Target, a nucleotidyltransferase domain-containing protein: MRVERVLREFVEECKKRFGENLVSVVLFGSRVKGYASEFSDYDVLIIAKDLPDIKERLDLVSSIEDKIFEKYRIKISSILLEPEEIFEPINPLLFGVLTGHKVLFGREKFNENLSKAKKWIDKMDPVYFEGGREWRIKDLI
Binder, the starting nanobody: QVQLQESGGGLVQPGGSLRLSCAASGTIVSSSNMGWYRQAPGKERELVASIFVGSEPYYAESVEGRFTISRDNVKNTLYLQMNSLKPEDTAMYYCRDYRSKSWGQGTQVTVSS

Modelled complex:
Amino acid sequence: MRVERVLREFVEECKKRFGENLVSVVLFGSRVKGYASEFSDYDVLIIAKDLPDIKERLDLVSSIEDKIFEKYRIKISSILLEPEEIFEPINPLLFGVLTGHKVLFGREKFNENLSKAKKWIDKMDPVYFEGGREWRIKDLI
Amino acid sequence: QVQLQESGGGLVQPGGSLRLSCAASGTIVSSSNMGWYRQAPGKERELVASIFVGSEPYYAESVEGRFTISRDNVKNTLYLQMNSLKPEDTAMYYCRDYRSKSWGQGTQVTVSS
């Protein structure tokens, strides 16, 4: 089974759960950056509007993650955030995403939201360090 | 400013039914992501059901198949239809608007034999 097809099914389940409020689904982390082992999860950022509190978000996505695991034995580890929680104000998670990611859904909306963060990134000129590497975040946008 | 008012709670025997209402002002229910929550004495408030615009409702495992969340666009009201009620459903029930993070005052549901 190709992982790309599994991730598309995951995206379809997210569309069913969040409807018009689903903004973007973004693969990031070790599976994109080449650090993954055979035991590594697929790290996914789900961006959706008007969500309940953080604690309740786990319930909303866990059934989808469990369905994928039961069917395909692929572990997806999701983070569910509102645009206002990652782009305005900037969340350091965004830096780790920008150093290696693949947009599975909502590329245009992801780019639009990223533009809202551009003014702050240009001004603050943040530097991100991971795995012995250093990135100047403004060069990634 | 968003204001939410729950109603429809009461005392009911096991196996009975109730319909809770959450009347809203300051937001349009048909275009709002909303949920029903409950809090039993001595317990934390828990999510019971959620409804997102344009999507299938979510239900907690403990209530799936028995409870139904829905909207009435004309009355600008969120509903929770509760069937096959059990003593463990006894709680104060709250509605919430996710965008504004507003809560209602709650309505008590008591299920006793």

Residues are numbered sequentially along each chain. The site on the target combines a helix end (K16, R17, F18), the loop that follows it (G19, E20, N21), a second loop (K49 to D53) and one face of another helix (E56, D59, L60, S63). It mixes acidic, basic and greasy patches. In the starting nanobody, CDR2 lies across both helices: F52 rests against F18, N21, L51 and L60, while Y58 covers R17, D59 and L60. In CDR3, R96 and R99 form salt bridges with D53 and D50, and Y98 sits on L51 and P52. N33 of CDR1 hydrogen-bonds around N21 and D50. Structures and binding outcomes alike are computed predictions, with no experiment behind them.

The first variant makes three changes: N33Y in CDR1, Y58N in CDR2 and Y98A in CDR3. As far as binding the target goes, the set is predicted to be strongly detrimental, so the starting design remains the current lead. The model finds no reliable placement for the new side chains. N33 had bonded to N21 and to the backbone of K49 and D50, while Y58 and Y98 supplied aromatic cover. Losing two aromatic rings probably hurts, but the changes cannot be separated.

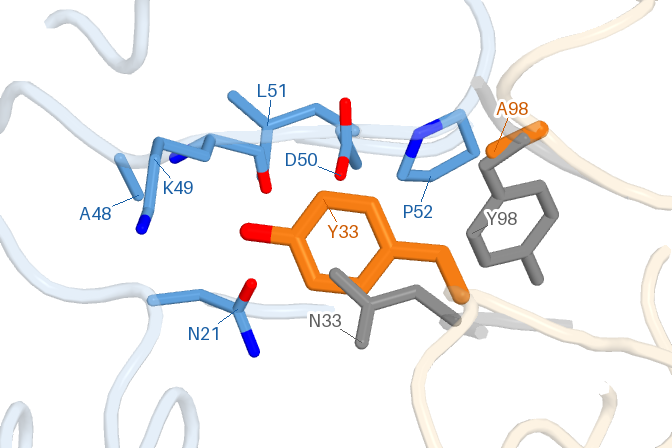
N33Y and Y98A laid onto the earlier design's pose, with the old side chains in gray, the new ones in orange and target residues including N21, D50 and L51 in blue. Dashes in these pictures mark polar contacts in a single prediction; the text follows the consensus of the predictions, so the two can differ.

The next variant carries one change, G54R, in CDR2. As for G54R, the binder is predicted to end up binding worse, and the current lead stands. G54 only grazes the target's G19, whereas R54 forms a salt bridge with E20. Opposite charges should suit each other here, so the contacts do not explain the loss.

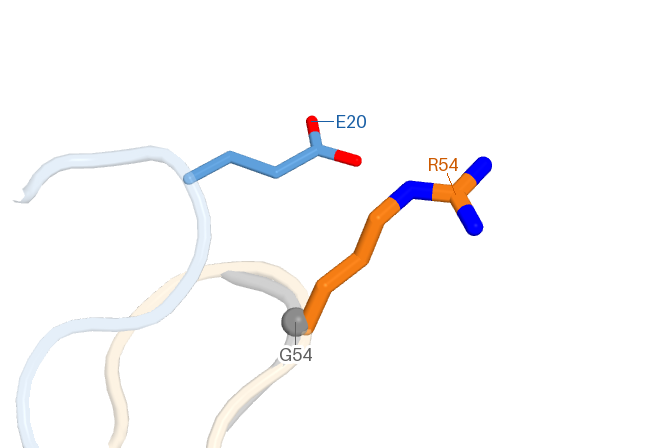
G54R beside the target's E20.

G54N in CDR2 and R99Y in CDR3 are then tried together. Versus the current lead, this pair is predicted to bind far worse, and it is not kept. Neither new side chain is placed with confidence. R99 had made a salt bridge with the target's D50; tyrosine has no positive charge to offer in return, which likely contributes. The share owed to G54N is unknown.

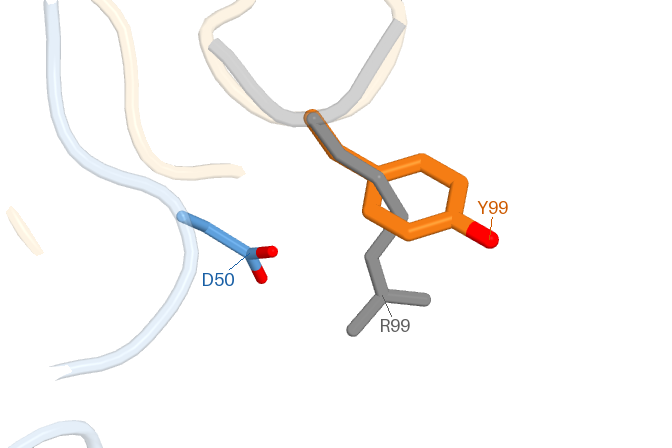
R99Y beside the target's D50.

Another variant pairs E56Y with Y58H, both in CDR2. As far as binding the target goes, the pair is predicted to be severely detrimental; the lead is unchanged. The binder's E56 had paired backbone to backbone with K16, and Y56 merely brushes that residue. H58 still touches R17 and L60 but leaves D59. Nearby, L47 loses the target's E56 and S55 loses F18. Histidine's smaller ring probably covers less surface, though the two changes are not isolated.

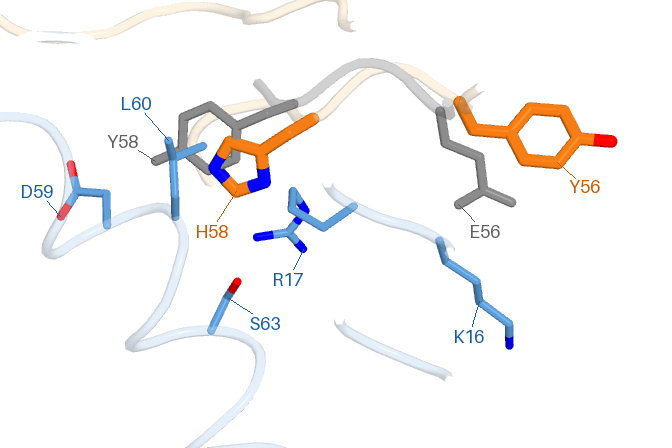
Y58H and E56Y near the target's K16, R17, D59 and L60.

Three neighbouring CDR2 changes follow: V53N, G54R and S55G. As for this trio, the binder is predicted to end up binding better, and it becomes the current lead. V53 had touched the F18 to N21 stretch only lightly; N53 now pairs backbone to backbone with E20. R54 lies along E20 and forms a salt bridge with it. G55 gives up the serine's hydrogen bond to the backbone of R17 and its contact with F18. Since G54R alone is predicted to weaken binding, the benefit seems to depend on the company it keeps.

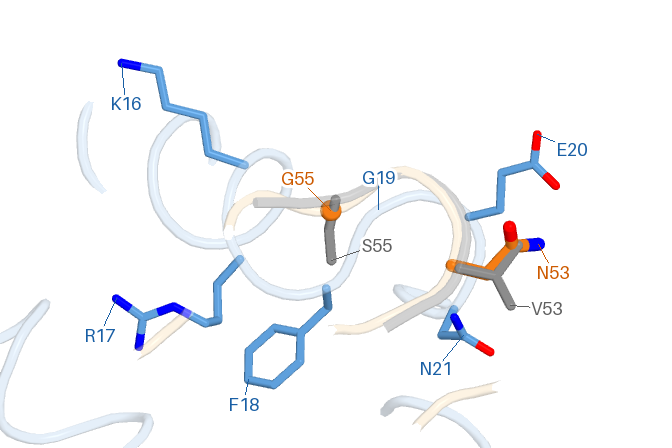
V53N and S55G near the target's R17, F18, E20 and N21.

The following variant changes Y58L in CDR2 with Y98F and R99V in CDR3. Versus the current lead, it is predicted to bind far worse, and the lead stays. No dependable placement emerges for the three new side chains. Before, Y58 covered R17, D59 and L60, Y98 sat on L51 and P52, and R99 lay against D50. Valine removes a positive charge facing an acidic residue, a likely part of the problem, but the blame cannot be divided.

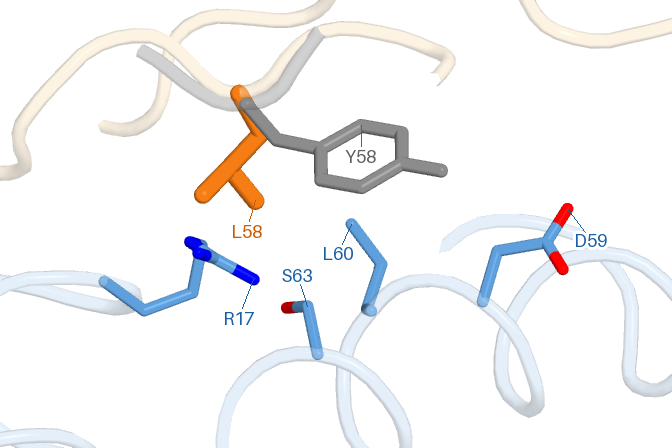
Y58L laid onto the earlier design's pose, near the target's R17, D59, L60 and S63.

Next comes a single CDR2 change, F52W. As far as binding the target goes, F52W is predicted to be beneficial, and it is carried forward as the current lead. W52 keeps F18, N21 and L60, exchanges L51 for R17 and P52, and hydrogen-bonds to the backbone of D50. N33 also gains a hydrogen bond to D50, and Y98 reaches that residue. The larger aromatic surface, with a polar group in its ring, plausibly suits this mixed pocket.

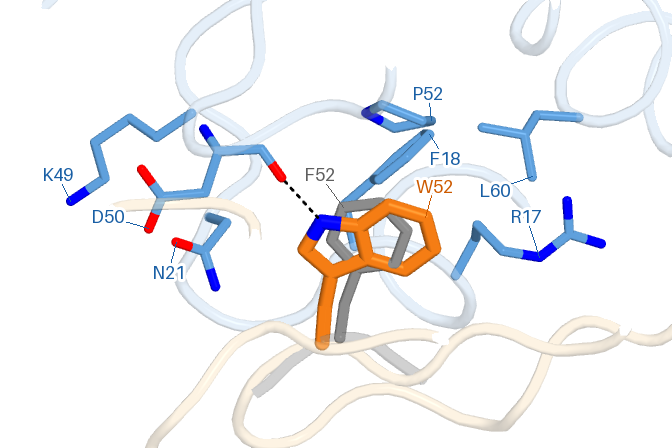
F52W among the target's R17, F18, N21, D50, P52 and L60.

W52F and E56S, both in CDR2, are tested together. As for this pair, the binder is predicted to end up binding worse, and the lead keeps W52 and E56. F52 recovers L51 but loses R17, P52 and the bond to D50's backbone. S56 retains its backbone pairing with K16 but not the side-chain contact. N33 turns from D50's side chain to the backbone of K49 and D50, and Y98 leaves D50. Serine also lacks glutamate's negative charge beside K16, which may matter; the two effects are not separated.

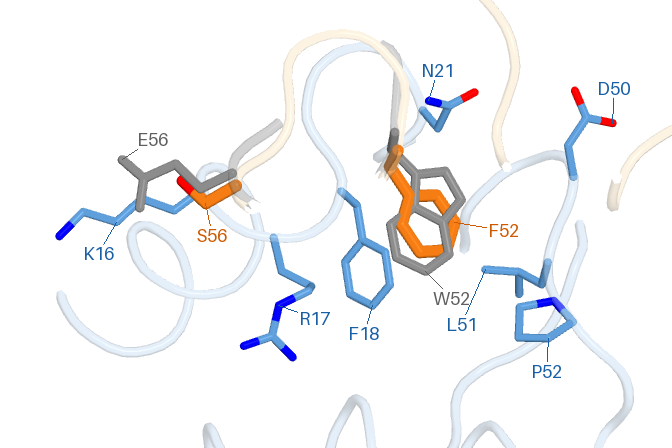
W52F and E56S near the target's K16, R17, F18, D50 and P52.

Another CDR2 pair is R54K with G55S. Versus the current lead, it is predicted to bind worse, and it is dropped. K54 keeps both the contact and the salt bridge with E20. S55 regains its hydrogen bond to the backbone of R17 and its contact with F18, while L47 loses the target's E56. The contacts gained near R17 do not explain the decline.

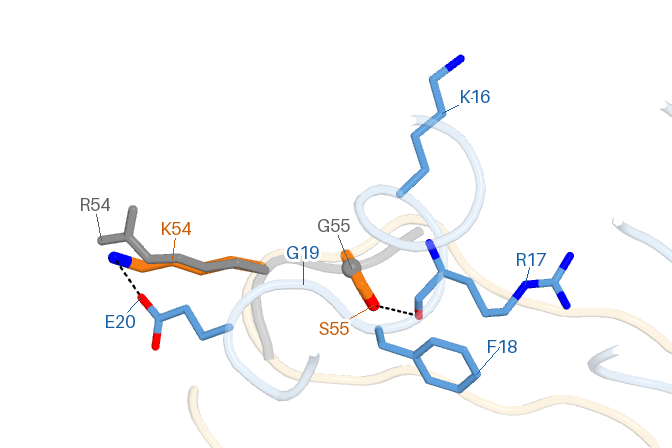
G55S and R54K near the target's K16, R17, F18 and E20.

N33Q in CDR1 is combined with R96K in CDR3. As far as binding the target goes, the combination is predicted to be strongly detrimental, leaving the lead as it was. Q33 keeps its hydrogen bond to D50 but loses the one to N21, although it still touches that residue. K96 preserves the salt bridge with D53. W52 picks up L51, and L47 loses the target's E56. Glutamine's extra length may fit poorly, but these modest shifts do not account for so large a drop.

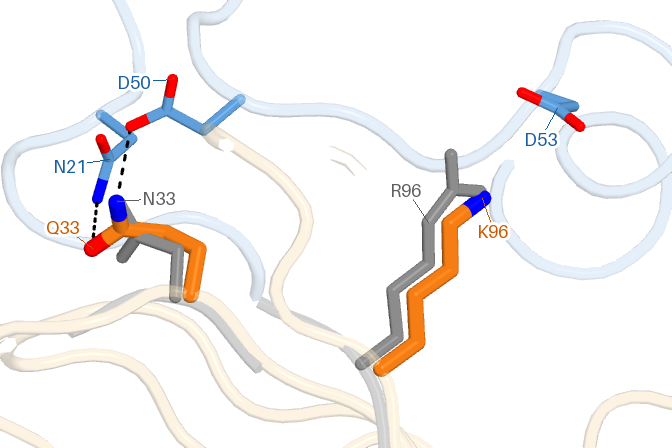
N33Q and R96K near the target's N21, D50 and D53.

The next change, G55R, stands alone in CDR2. As for G55R, the binder is predicted to end up binding much worse, and the lead retains glycine. G55 lies lightly against K16, R17 and G19, and the arginine that replaces it has no trustworthy placement. A bulky, positively charged side chain is probably unwelcome so close to two basic residues.

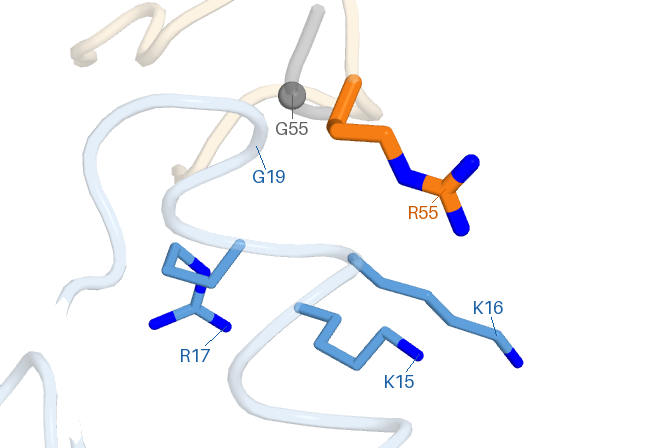
G55R laid onto the earlier design's pose, near the target's K15, K16, R17 and G19.

Y58K, again in CDR2, is also a single change. Versus the current lead, Y58K is predicted to bind worse, so Y58 stays. K58 still touches R17 and L60 but no longer D59. Lysine has no aromatic ring and brings a positive charge towards R17, a likely disadvantage.

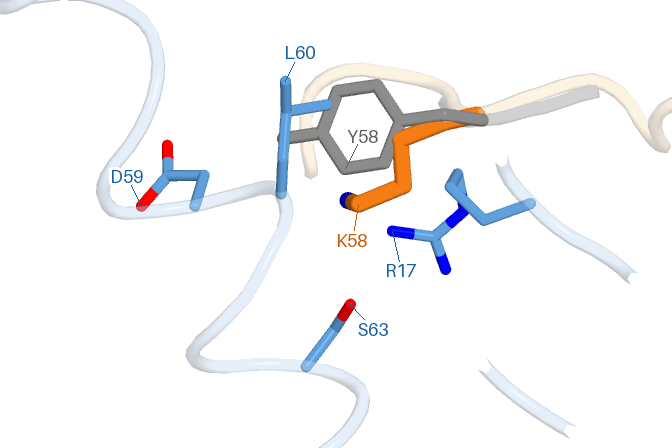
Y58K near the target's R17, D59, L60 and S63.

Two CDR1 changes, I28T and N33A, come together. As far as binding the target goes, the pair is predicted to be beneficial, and it becomes the current lead. Residue 28 has no steady target contact before or after. A33 keeps touching D50 but loses the hydrogen bonds to N21 and D50. Elsewhere W52 gains L51, while N53 settles against E20 and its backbone hydrogen-bonds to N21. The smaller alanine may let these neighbours sit more comfortably, though I28T is not tested separately.

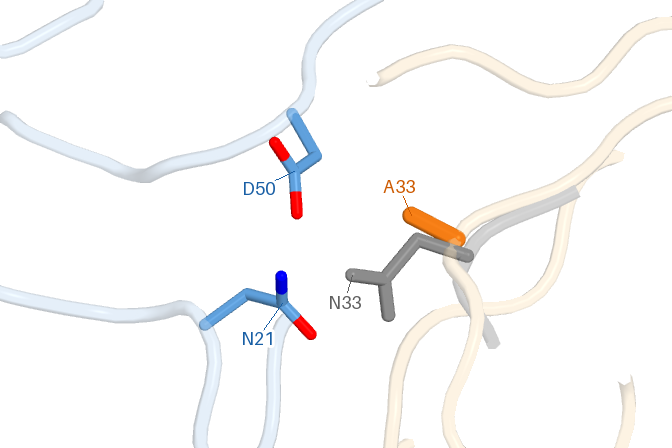
N33A near the target's N21 and D50.

Y58N returns to CDR2, this time alone. As for Y58N, the binder is predicted to end up binding worse, and the lead is unchanged. N58 gains a hydrogen bond to R17 and stays in contact with it, but D59 and L60 are left uncovered. A small polar side chain probably cannot replace the tyrosine's broad ring.

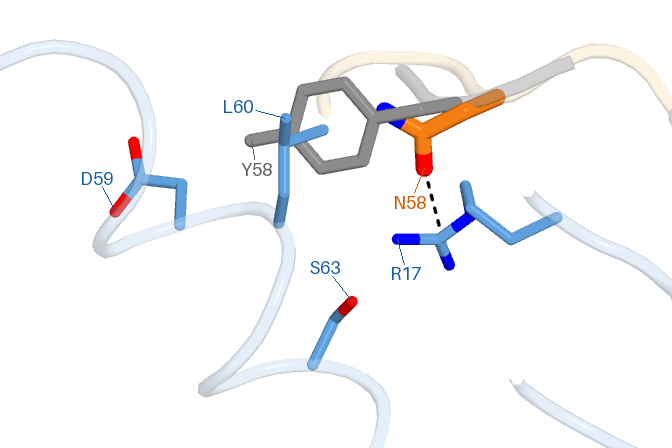
Y58N near the target's R17, D59, L60 and S63.

In CDR3, Y98M is a single change. Versus the current lead, Y98M is predicted to bind worse, and Y98 is retained. M98 keeps D50 and P52 but loses L51, and W52 loses L51 as well. Methionine is greasy but not aromatic, so it likely covers this loop less well.

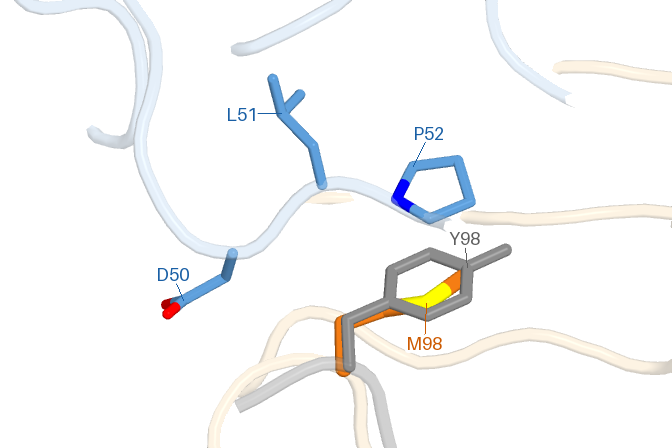
Y98M near the target's D50, L51 and P52.

W52F reappears, now with E56R, both in CDR2. As far as binding the target goes, the pair is predicted to be roughly neutral, and the lead is kept. F52 loses R17, P52 and the hydrogen bond to D50's backbone. R56 keeps its backbone pairing and contact with K16 but sets like charges side by side. Both shifts look unfavourable, so the contacts do not explain the even result.

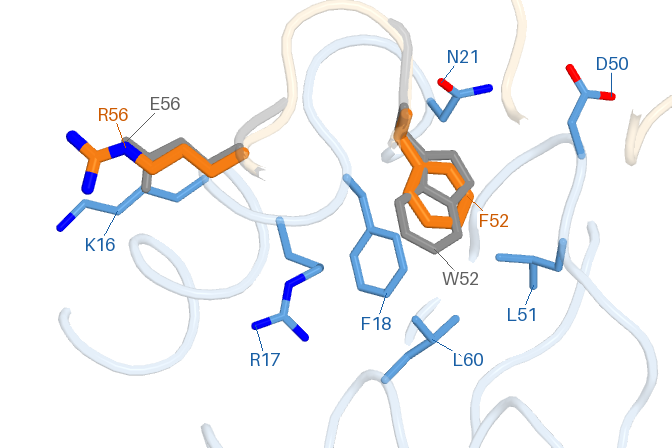
W52F and E56R near the target's K16, R17, F18, D50 and L60.

R54K is also examined alone in CDR2. As for R54K, the binder is predicted to end up binding about as well as before, and the lead keeps R54. Lysine reproduces arginine's contact and salt bridge with E20. Either positive charge apparently serves here.

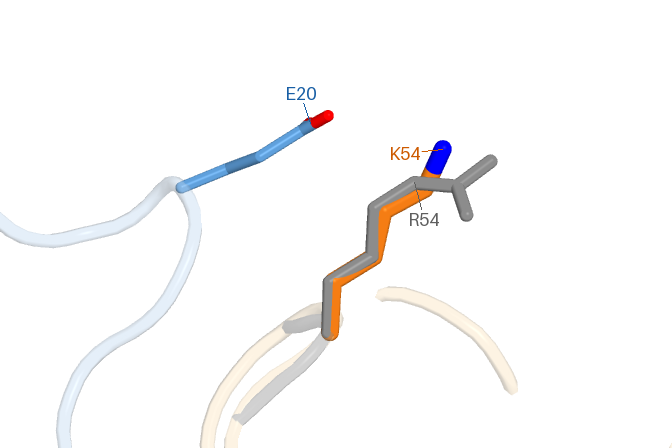
R54K beside the target's E20.

The best design overall is therefore the one that gained I28T and N33A, on top of V53N, G54R, S55G and F52W. It is predicted to bind far better than the starting nanobody.

Binder, the best design: QVQLQESGGGLVQPGGSLRLSCAASGTTVSSSAMGWYRQAPGKERELVASIWNRGEPYYAESVEGRFTISRDNVKNTLYLQMNSLKPEDTAMYYCRDYRSKSWGQGTQVTVSS

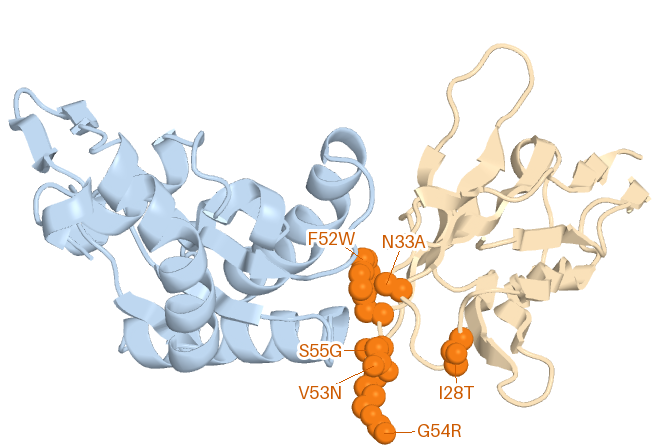
The whole final complex, with the target in pale blue, the binder in pale orange and the side chains that differ from the start as orange spheres.

The predictions favor a binder that covers the greasy parts of this site with aromatic rings and meets its acidic loops with positive charge. Y58 is the clearest requirement: asparagine and lysine each lose on their own, and histidine and leucine lose within sets. Y98 also merits keeping, since methionine alone is worse. At position 52 tryptophan improves on phenylalanine, yet the even result of W52F with E56R keeps that preference from being absolute.

Position 54 wants a positive charge facing E20, and lysine matches arginine, but the gain appeared only alongside N53 and G55. Position 55 should stay small: arginine is strongly disfavored, and serine is suspect, having lost only in company with R54K. Position 33 seems to favor alanine, although that evidence includes I28T, and the tyrosine and glutamine failures also came in sets. R99, facing D50, is best left positive, since its replacements by tyrosine and valine fell in losing sets. R96 faces D53, but its own importance is unresolved. The binder's E56 pairs with K16 through its backbone, and its best side chain remains uncertain. Above all, a new contact is no guarantee: G54R alone gained a salt bridge and was still predicted to bind worse.